Shaping a nanobody against an IraD/Gp25-like protein

The surface this nanobody covers is mostly helical, with loops and a strand nearby. It belongs to an IraD/Gp25-like domain-containing protein from Gammaproteobacteria. All structures and binding outcomes here come from computational prediction, not from measurement.

Target sequence: MDKNFLGNGVNYPFSFSKGIVKSSEGDDLIAQSIMQILSTRKGERVMRPDYGCGINELVFEANNTALATQFEFLVQDAIGKFEPRVELTSVRVEKDAHNGNQLNICLEYIVKAVNSSRNLVYPFYLQGTSS

Starting nanobody: DVQLVESGGGSVQAGGSLRLSCAASGRTSSINAFAWFRQAPGKEREFVVAIRRSDGTTSYADSVKGRFTISVDNAKDTVYLQMNSLKPEDTAVYYCAANRLRRRGGGTNVYWGLGTQVTVSS

Computed backbone of the complex, before any changes:
């Protein structure tokens, strides 16, 4: 029922009869909200100076295991504060295999309203070396 | 699973010092890192500092650098936050957090304590 509550008979996460985009539209808006949280520097929004994610102050840091650990806490905190429609089930922050200045923020979450599992990978780029 | 219990909060005058403790119990061998967060009345919870257990590597929020020091006693599964040169804006409930050791293809869990109040009078 939750996957296709409007009764068009299609039950894929993004499946849809023409003119009705059910779970995929709601899920797309949530994914956009998550990406907006992660991409917003705290203080950037005048009316909401605490909105955003602390990872954006760390663009000049060295890409090491301590930075990945800090990112995991910061991402979990920001999404928990600002995207209440999801329950995070996994946050992994990994160095990119090919780009030493890139961290991949790998999220798994449940969209509460439809109890649907989703994944999102957010690439984060460091601005240089700390040397 | 993991239980986190903070202690050491209290009231102090500006310029004073406090030391917070966070004792971890349960399946503590899986803990990868500890962190402190804080939440002032009417504000969102904010990051203060994190420390990785394996090598003691730390990362501090800019607002506390040079004034706060985190340390961990791995034998006691206890993390400490030494807070010096306290300011009224440091007034908040301080929360201990811990995340699990990541496994290949596994998820990450974060555990939170109940918090301890720190009040700094001007």
């Amino acid at each position: 029922m939750d996957k296709n509550f409007l009764g068009n008979g299609v039950n894929y996460p993004f499946s849809f009869s023409k003119g009705i985009v059910k779970s995929s539209e709601g899920d797309d808006l949530i994914a956009q909200s998550i990406m907006q949280i992660l991409s917003t520097r705290k203080g950037e929004r005048v009316m909401r100076p605490d909105y955003g994610c602390g990872i954006n102050e760390l663009v000049f840091e060295a890409n090491n295991t301590a930075l990945a650990t800090q990112f995991e806490f910061l991402v979990q905190d920001a999404i928990g504060k600002f995207e209440p429609r999801v329950e995070l089930t996994s946050v992994r922050v990994e160095k990119d295999a090919h780009n030493g200045n890139q961290l991949n923020i790998c999220l798994e979450y449940i969209v509460k309203a439809v109890n649907s599992s989703r994944n999102l990978v957010y690439p984060f780029y460091l601005q240089g070396t700390s040397s | 699973d993991v239980q986190l219990v903070e202690s050491g909060g209290g009231s102090v005058q500006a310029g004073g010092s406090l030391r917070l403790s966070c004792a971890a119990s349960g399946r503590t061998s899986s803990i990868n890192a500890f962190a402190w967060f804080r939440q002032a009345p009417g504000k969102e919870r904010e990051f203060v500092v994190a420390i990785r257990r394996s090598d003691g590597t730390t990362s501090y929020a800019d607002s506390v650098k040079g004034r706060f020091t985190i340390s961990v006693d791995n034998a006691k599964d206890t993390v400490y936050l030494q807070m010096n040169s306290l300011k009224p804006e440091d007034t908040a409930v301080y929360y201990c957090a811990a995340n699990r050791l990541r496994r290949r293809g596994g998820g990450t869990n974060v555990y939170w304590g109940l918090g301890t109040q720190v009040t700094v009078s001007s």

Numbering runs sequentially along each chain, not by an antibody scheme. At the start, the binder's A33, A35, F37, A97, N99 and V110 surround the target's F73, and its R45 forms a salt bridge with the target's D77. Every substitution is in the binder, and each mutant is compared with the parent, the best design so far.

What happens with R103→Y in CDR3?

Result: a large predicted gain, making this the parent. The arginine has no steady contact, whereas Y103 forms a backbone-to-backbone hydrogen bond with the target's strand residue T89. The binder's F37, S59 and R100 also gain contacts. Any residue has a backbone, so tyrosine probably helps indirectly, by settling the loop against the strand.

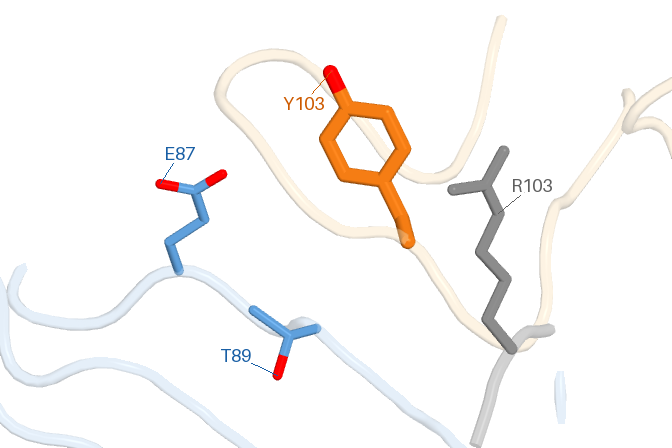
R103→Y near target E87 and T89, with the old binder laid onto the new pose; the old side chain is gray, the new one orange and target residues blue. The close-ups each come from a single predicted structure, whose polar contacts are dashed; the discussion ignores those that don't recur across predictions.

How does a mutant fare with S59→N in CDR2 plus G107→R and N109→E in CDR3?

Result: it is expected to be a weaker binder. Position 59 trades a hydrogen bond to the target's A66 backbone for one to Q70, R107 gains a salt bridge with target E87, and position 109 remains marginal. However, the binder's Y103 loses its backbone bond, which may outweigh the new charge pair.

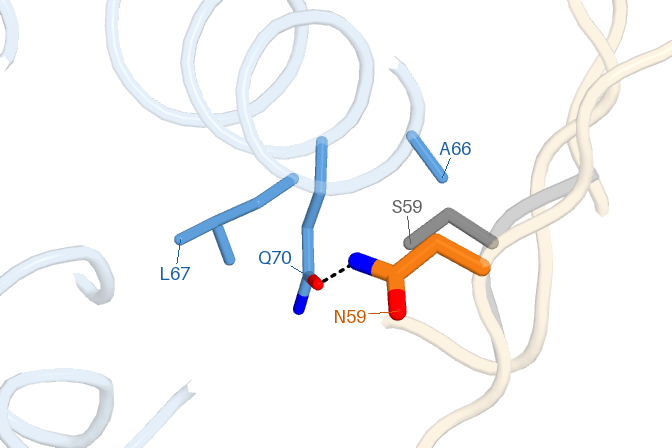
S59→N beside target A66, L67 and Q70.

What about T58→I in CDR2 with R102→Y in CDR3?

Result: a predicted loss. Position 58 gives up a faint contact with target A66. Position 102 moves from target S90 to T89 and no longer puts a positive charge near target R92. That sounds helpful, but the binder's L101 and Y103 lose their backbone bonds to the strand, again a plausible cost.

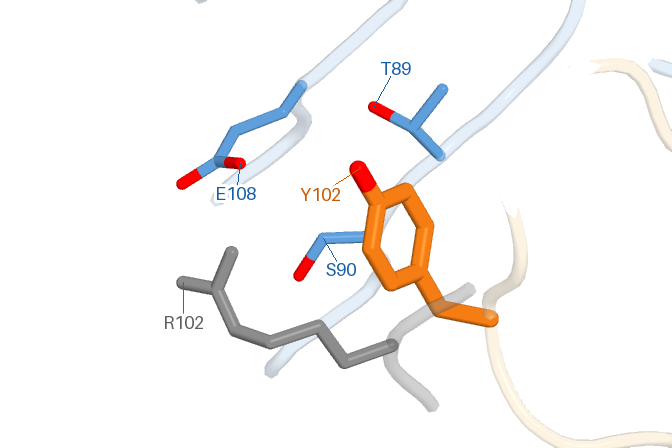
R102→Y with target T89, S90 and E108.

Where do T57→S in CDR2 and N109→D and V110→I in CDR3 lead?

Result: to a predicted gain, and a new parent. S57 sits more lightly on target T65 and A66. D109 now rests against target Q76, where valine 110 used to lie, while I110 only grazes target F73. Elsewhere, the binder's E44 gains a salt bridge with target K81. The benefit may come from this resettling, but no single substitution can be credited.

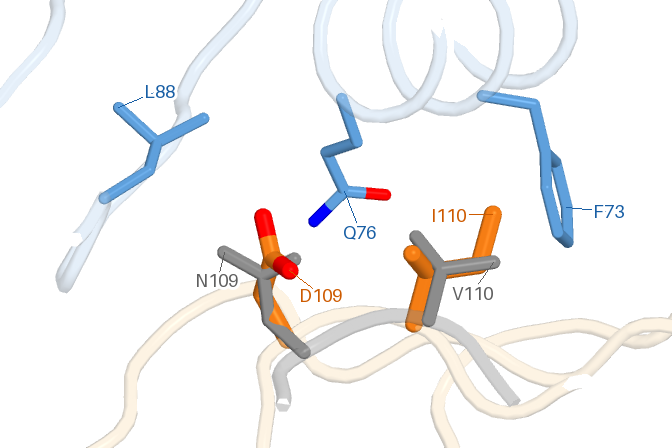
V110→I and N109→D near target F73, Q76 and L88.

What follows from A50→N in CDR2 with N99→W and I110→M in CDR3?

Result: a large predicted loss. No reliable pose emerges. In the parent, all three residues border the target's F73, and N99 hydrogen-bonds to its Q76. Tryptophan cannot copy that amide's geometry, and extra bulk may crowd the ring.

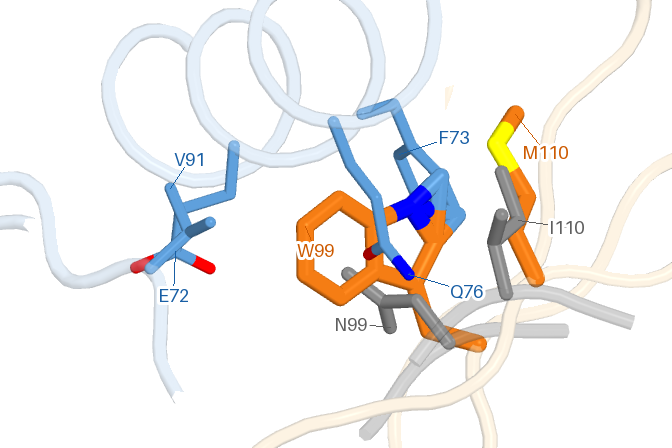
N99→W and I110→M with target E72, F73, Q76 and V91.

Suppose S57→Y in CDR2 is paired with Y103→H in CDR3?

Result: this mutant is expected to be a much weaker binder, and its placement is uncertain. The parent's Y103 lies along target E87, L88 and T89 and hydrogen-bonds to E87, which a shorter histidine might not reach. Alternatively, tyrosine may be too large for position 57, beside target T65 and A66.

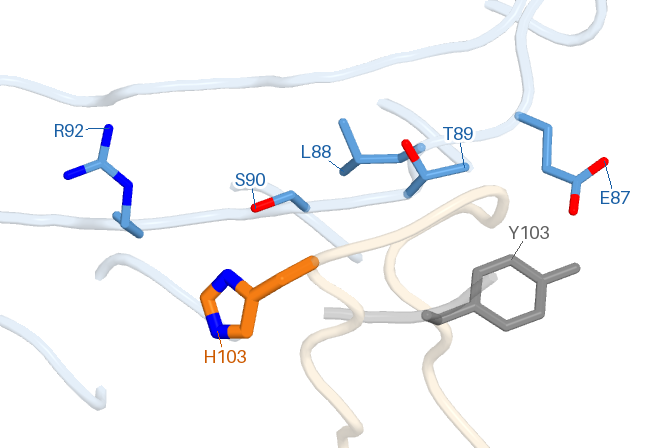
Y103→H, laid onto the parent's pose, near target E87, L88, T89, S90 and R92.

What do N99→K and Y103→T do to CDR3?

Result: the prediction is a loss. K99 stays on target F73 and reaches target E72 and the V91 backbone, but gives up the hydrogen bond to Q76. T103 keeps none of tyrosine's steady contacts. Either change could be responsible.

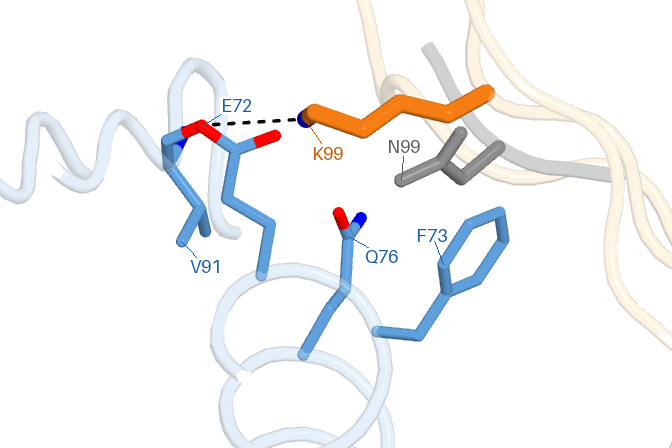
N99→K among target E72, F73, Q76 and V91.

How does R52→H in CDR2 fare alone?

Result: a large predicted loss. Arginine lies on target T65, hydrogen-bonds to T69 and forms a salt bridge with E72. Histidine, shorter and mostly neutral, merely brushes the two threonines. The binder's N99 and R100 also release target Q76, and new bonds to the strand apparently fail to compensate.

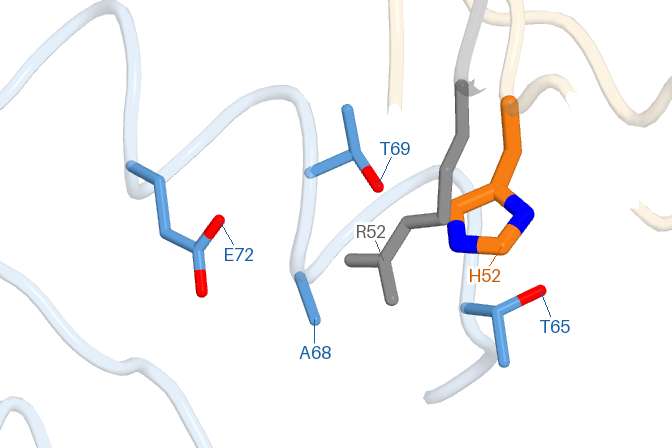
R52→H beside target T65, A68, T69 and E72.

What if CDR3 takes N99→Y, R100→K and R102→D together?

Result: a much weaker binder is expected. The mutant finds no dependable pose. The parent's N99 and R100 both hydrogen-bond to target Q76, while its R102 makes only glancing contacts. A bulky ring beside target F73 is one suspect among three.

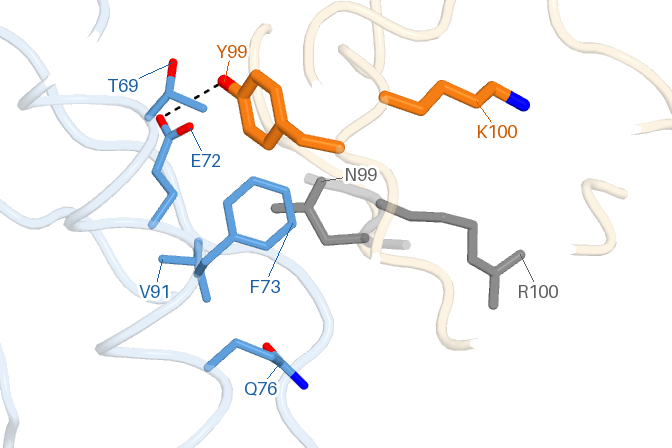
N99→Y and R100→K with target T69, E72, F73, Q76 and V91.

And R100→K with L101→F, both in CDR3?

Result: the predicted loss is large. Position 100 loses its backbone bond to target Q76. Position 101 loses its contact with target E72 and its backbone bond to V91. Although charge and hydrophobic character are preserved, the new shapes seem to lift this stretch off the target.

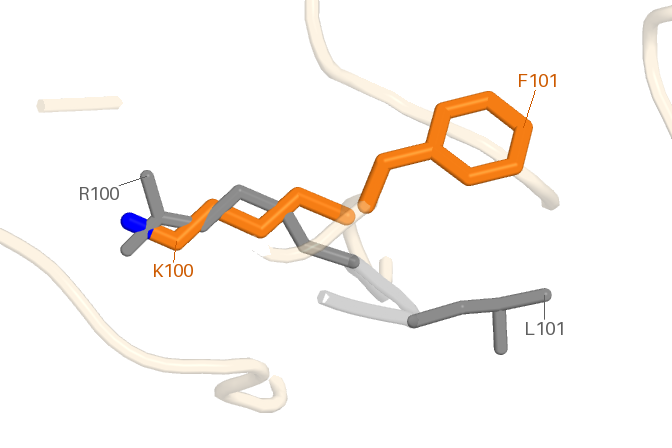
L101→F and R100→K, with the old binder laid onto the new pose and no target residue close enough to draw.

What comes of A35→K in CDR1?

Result: a large predicted loss, with no convincing pose. Alanine's methyl group sits against the target's F73. A long, charged lysine probably finds neither room nor water there, and this time no other substitution shares the blame.

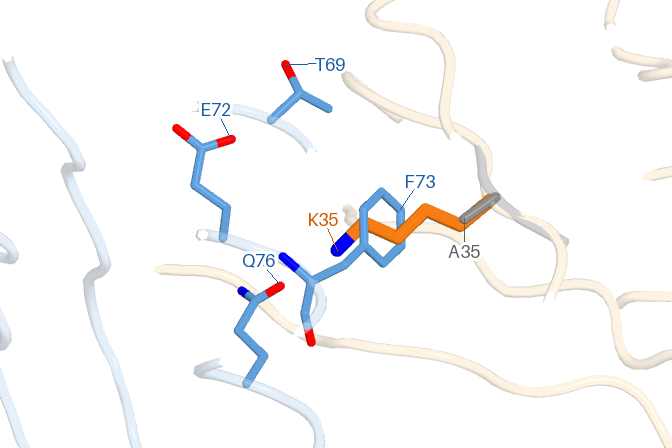
A35→K, laid onto the parent's pose, near target T69, E72, F73 and Q76.

How about A33→K in CDR1 with R52→G and S59→E in CDR2?

Result: this mutant is expected to bind much more weakly. G52 has no steady contact, though K33 takes over the salt bridge to target E72 and stays on F73. E59 moves from target A66 and Q70 to T65 and T69. The pose shifts, breaking the bridge between binder E44 and target K81. Replacing one charge pair evidently need not preserve the whole fit.

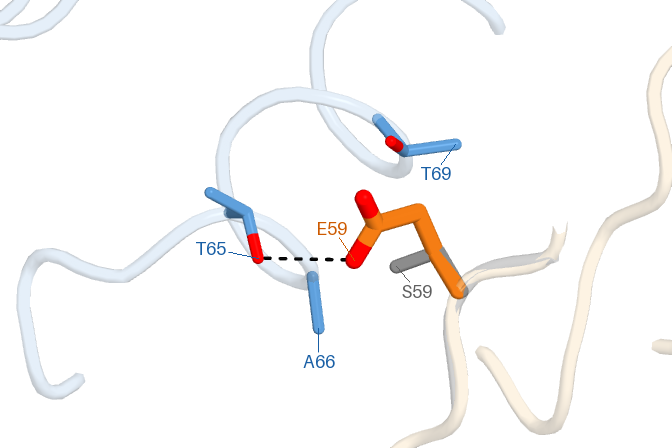
S59→E near target T65, A66 and T69, with the old binder laid onto the new pose.

What is the effect of R52→Y in CDR2 with A97→T in CDR3?

Result: a large predicted loss. The binder cannot be placed reliably. Tyrosine lacks arginine's charge for target E72, and a branched threonine may crowd target F73, which A97 just skims. Their contributions cannot be separated.

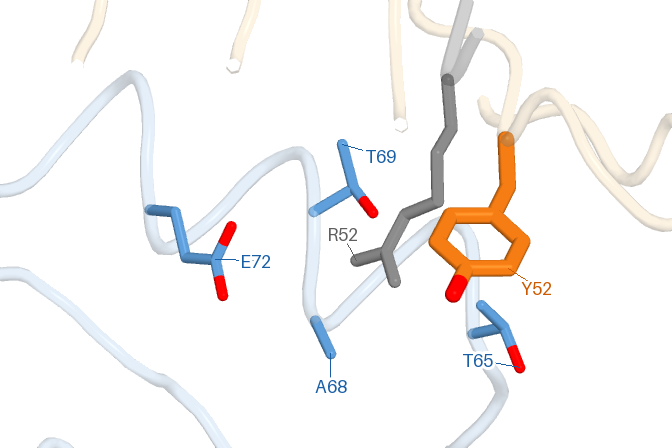
R52→Y with target T65, A68, T69 and E72.

What happens when R52→Q and S59→M in CDR2 join N99→W in CDR3?

Result: the expectation is a much weaker binder, without a trustworthy pose. All three parent side chains make hydrogen bonds, to target T69, Q70 and Q76 respectively. Disturbing them together may leave too little to orient the binder.

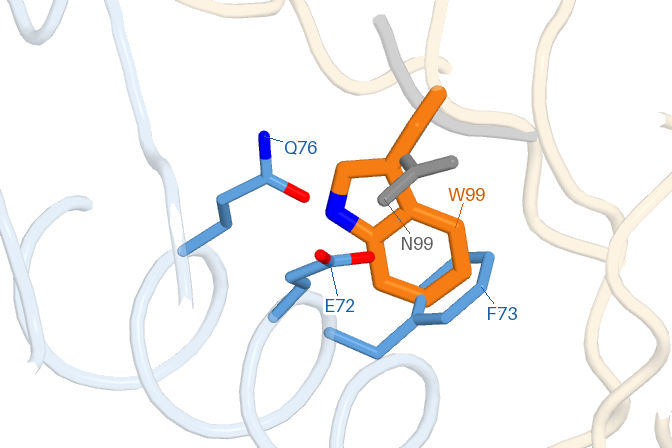
N99→W, laid onto the parent's pose, beside target E72, F73 and Q76.

What of R52→L in CDR2 and R100→I in CDR3?

Result: a large predicted loss. Leucine cannot make arginine's polar bonds and only grazes target T65 and T69, while I100 has no steady contact. The pose shifts and the binder's N99 leaves target Q76, perhaps costing more than new framework contacts return.

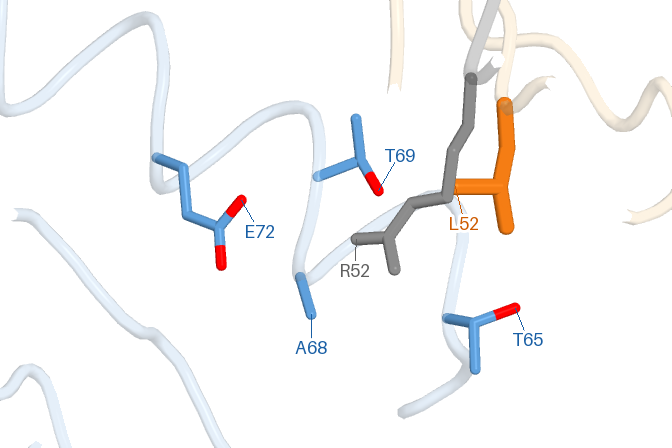
R52→L near target T65, A68, T69 and E72.

How does CDR2 respond to R52→S and T58→A?

Result: this mutant is expected to be a stronger binder and becomes the parent. S52 only brushes target T65 and T69, and position 58 remains marginal at target A66. The pose shifts, bringing binder A50 onto target T69, F37 onto D77, and the R45 backbone into a hydrogen bond with K81. So the salt bridge to target E72 is dispensable. Smaller side chains may allow a different seating, but the glycine mutant, with other companions, lost, and neither substitution is tested alone.

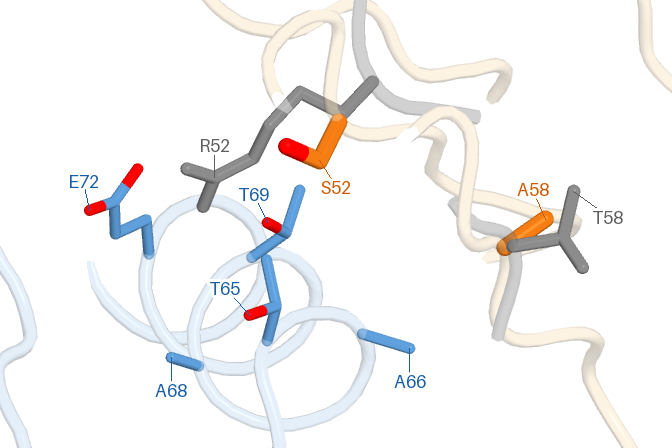
R52→S and T58→A with target T65, A66, A68, T69 and E72.

What does G107→P do in CDR3?

Result: a large predicted loss. Both residues hardly touch target T89, yet the binder's D109 loses its backbone bond to that residue, and binder A50 and D55 lose contacts with target T69 and T65. Proline restricts the backbone, so the loop may need glycine's freedom here.

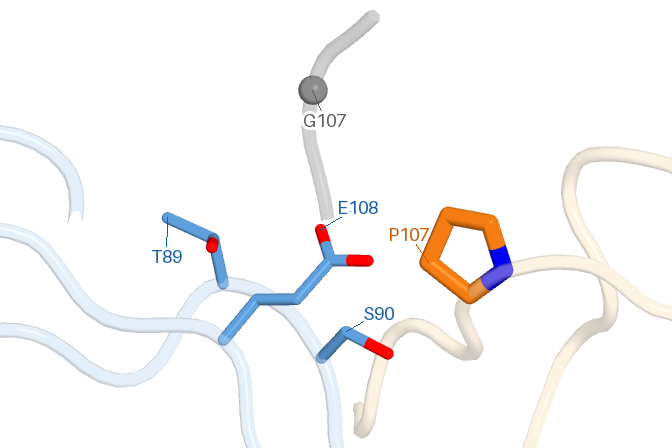
G107→P near target T89, S90 and E108, with the old binder laid onto the new pose.

The best design overall carries R52→S, T57→S, T58→A, R103→Y, N109→D and V110→I. It shows a large predicted gain over the start, with a confidently modelled interface.

Final nanobody: DVQLVESGGGSVQAGGSLRLSCAASGRTSSINAFAWFRQAPGKEREFVVAISRSDGSASYADSVKGRFTISVDNAKDTVYLQMNSLKPEDTAVYYCAANRLRYRGGGTDIYWGLGTQVTVSS

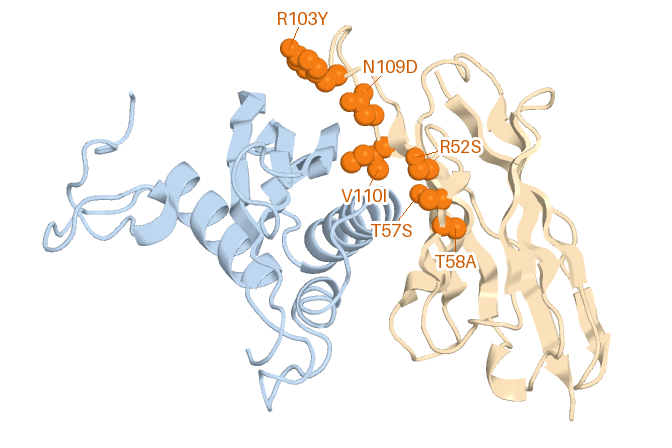
The whole final complex, with the target pale blue, the binder pale orange and side chains that differ from the start as orange spheres.

What, then, does this target want? The predictions favor a snug cradle for its F73, made from small alanines at binder positions 33, 35, 50 and 97, aromatic F37, and N99, whose amide also bonds to target Q76. Binder F47 covers target Q70 and L74. Charged framework residues hold one flank, with R45 paired to target D77 and E44 to target K42 and K81. On the other, short polar CDR2 side chains suit the helix: D55 at target T65, and S57 and S59 around A66.

The predictions also favor CDR3 hydrogen-bonding to the target's strand. Y103 first adds such a bond, but in the final pose binder T108 and D109 hold target T89 and S90, with hydrophobic I110 against target Q76 and L88. They disfavor lysine at binder position 35 and proline at 107, and, less certainly, bulky replacements at 52 and 99. Avoid judging a substitution by a new salt bridge alone, since the contacts it displaces may matter more.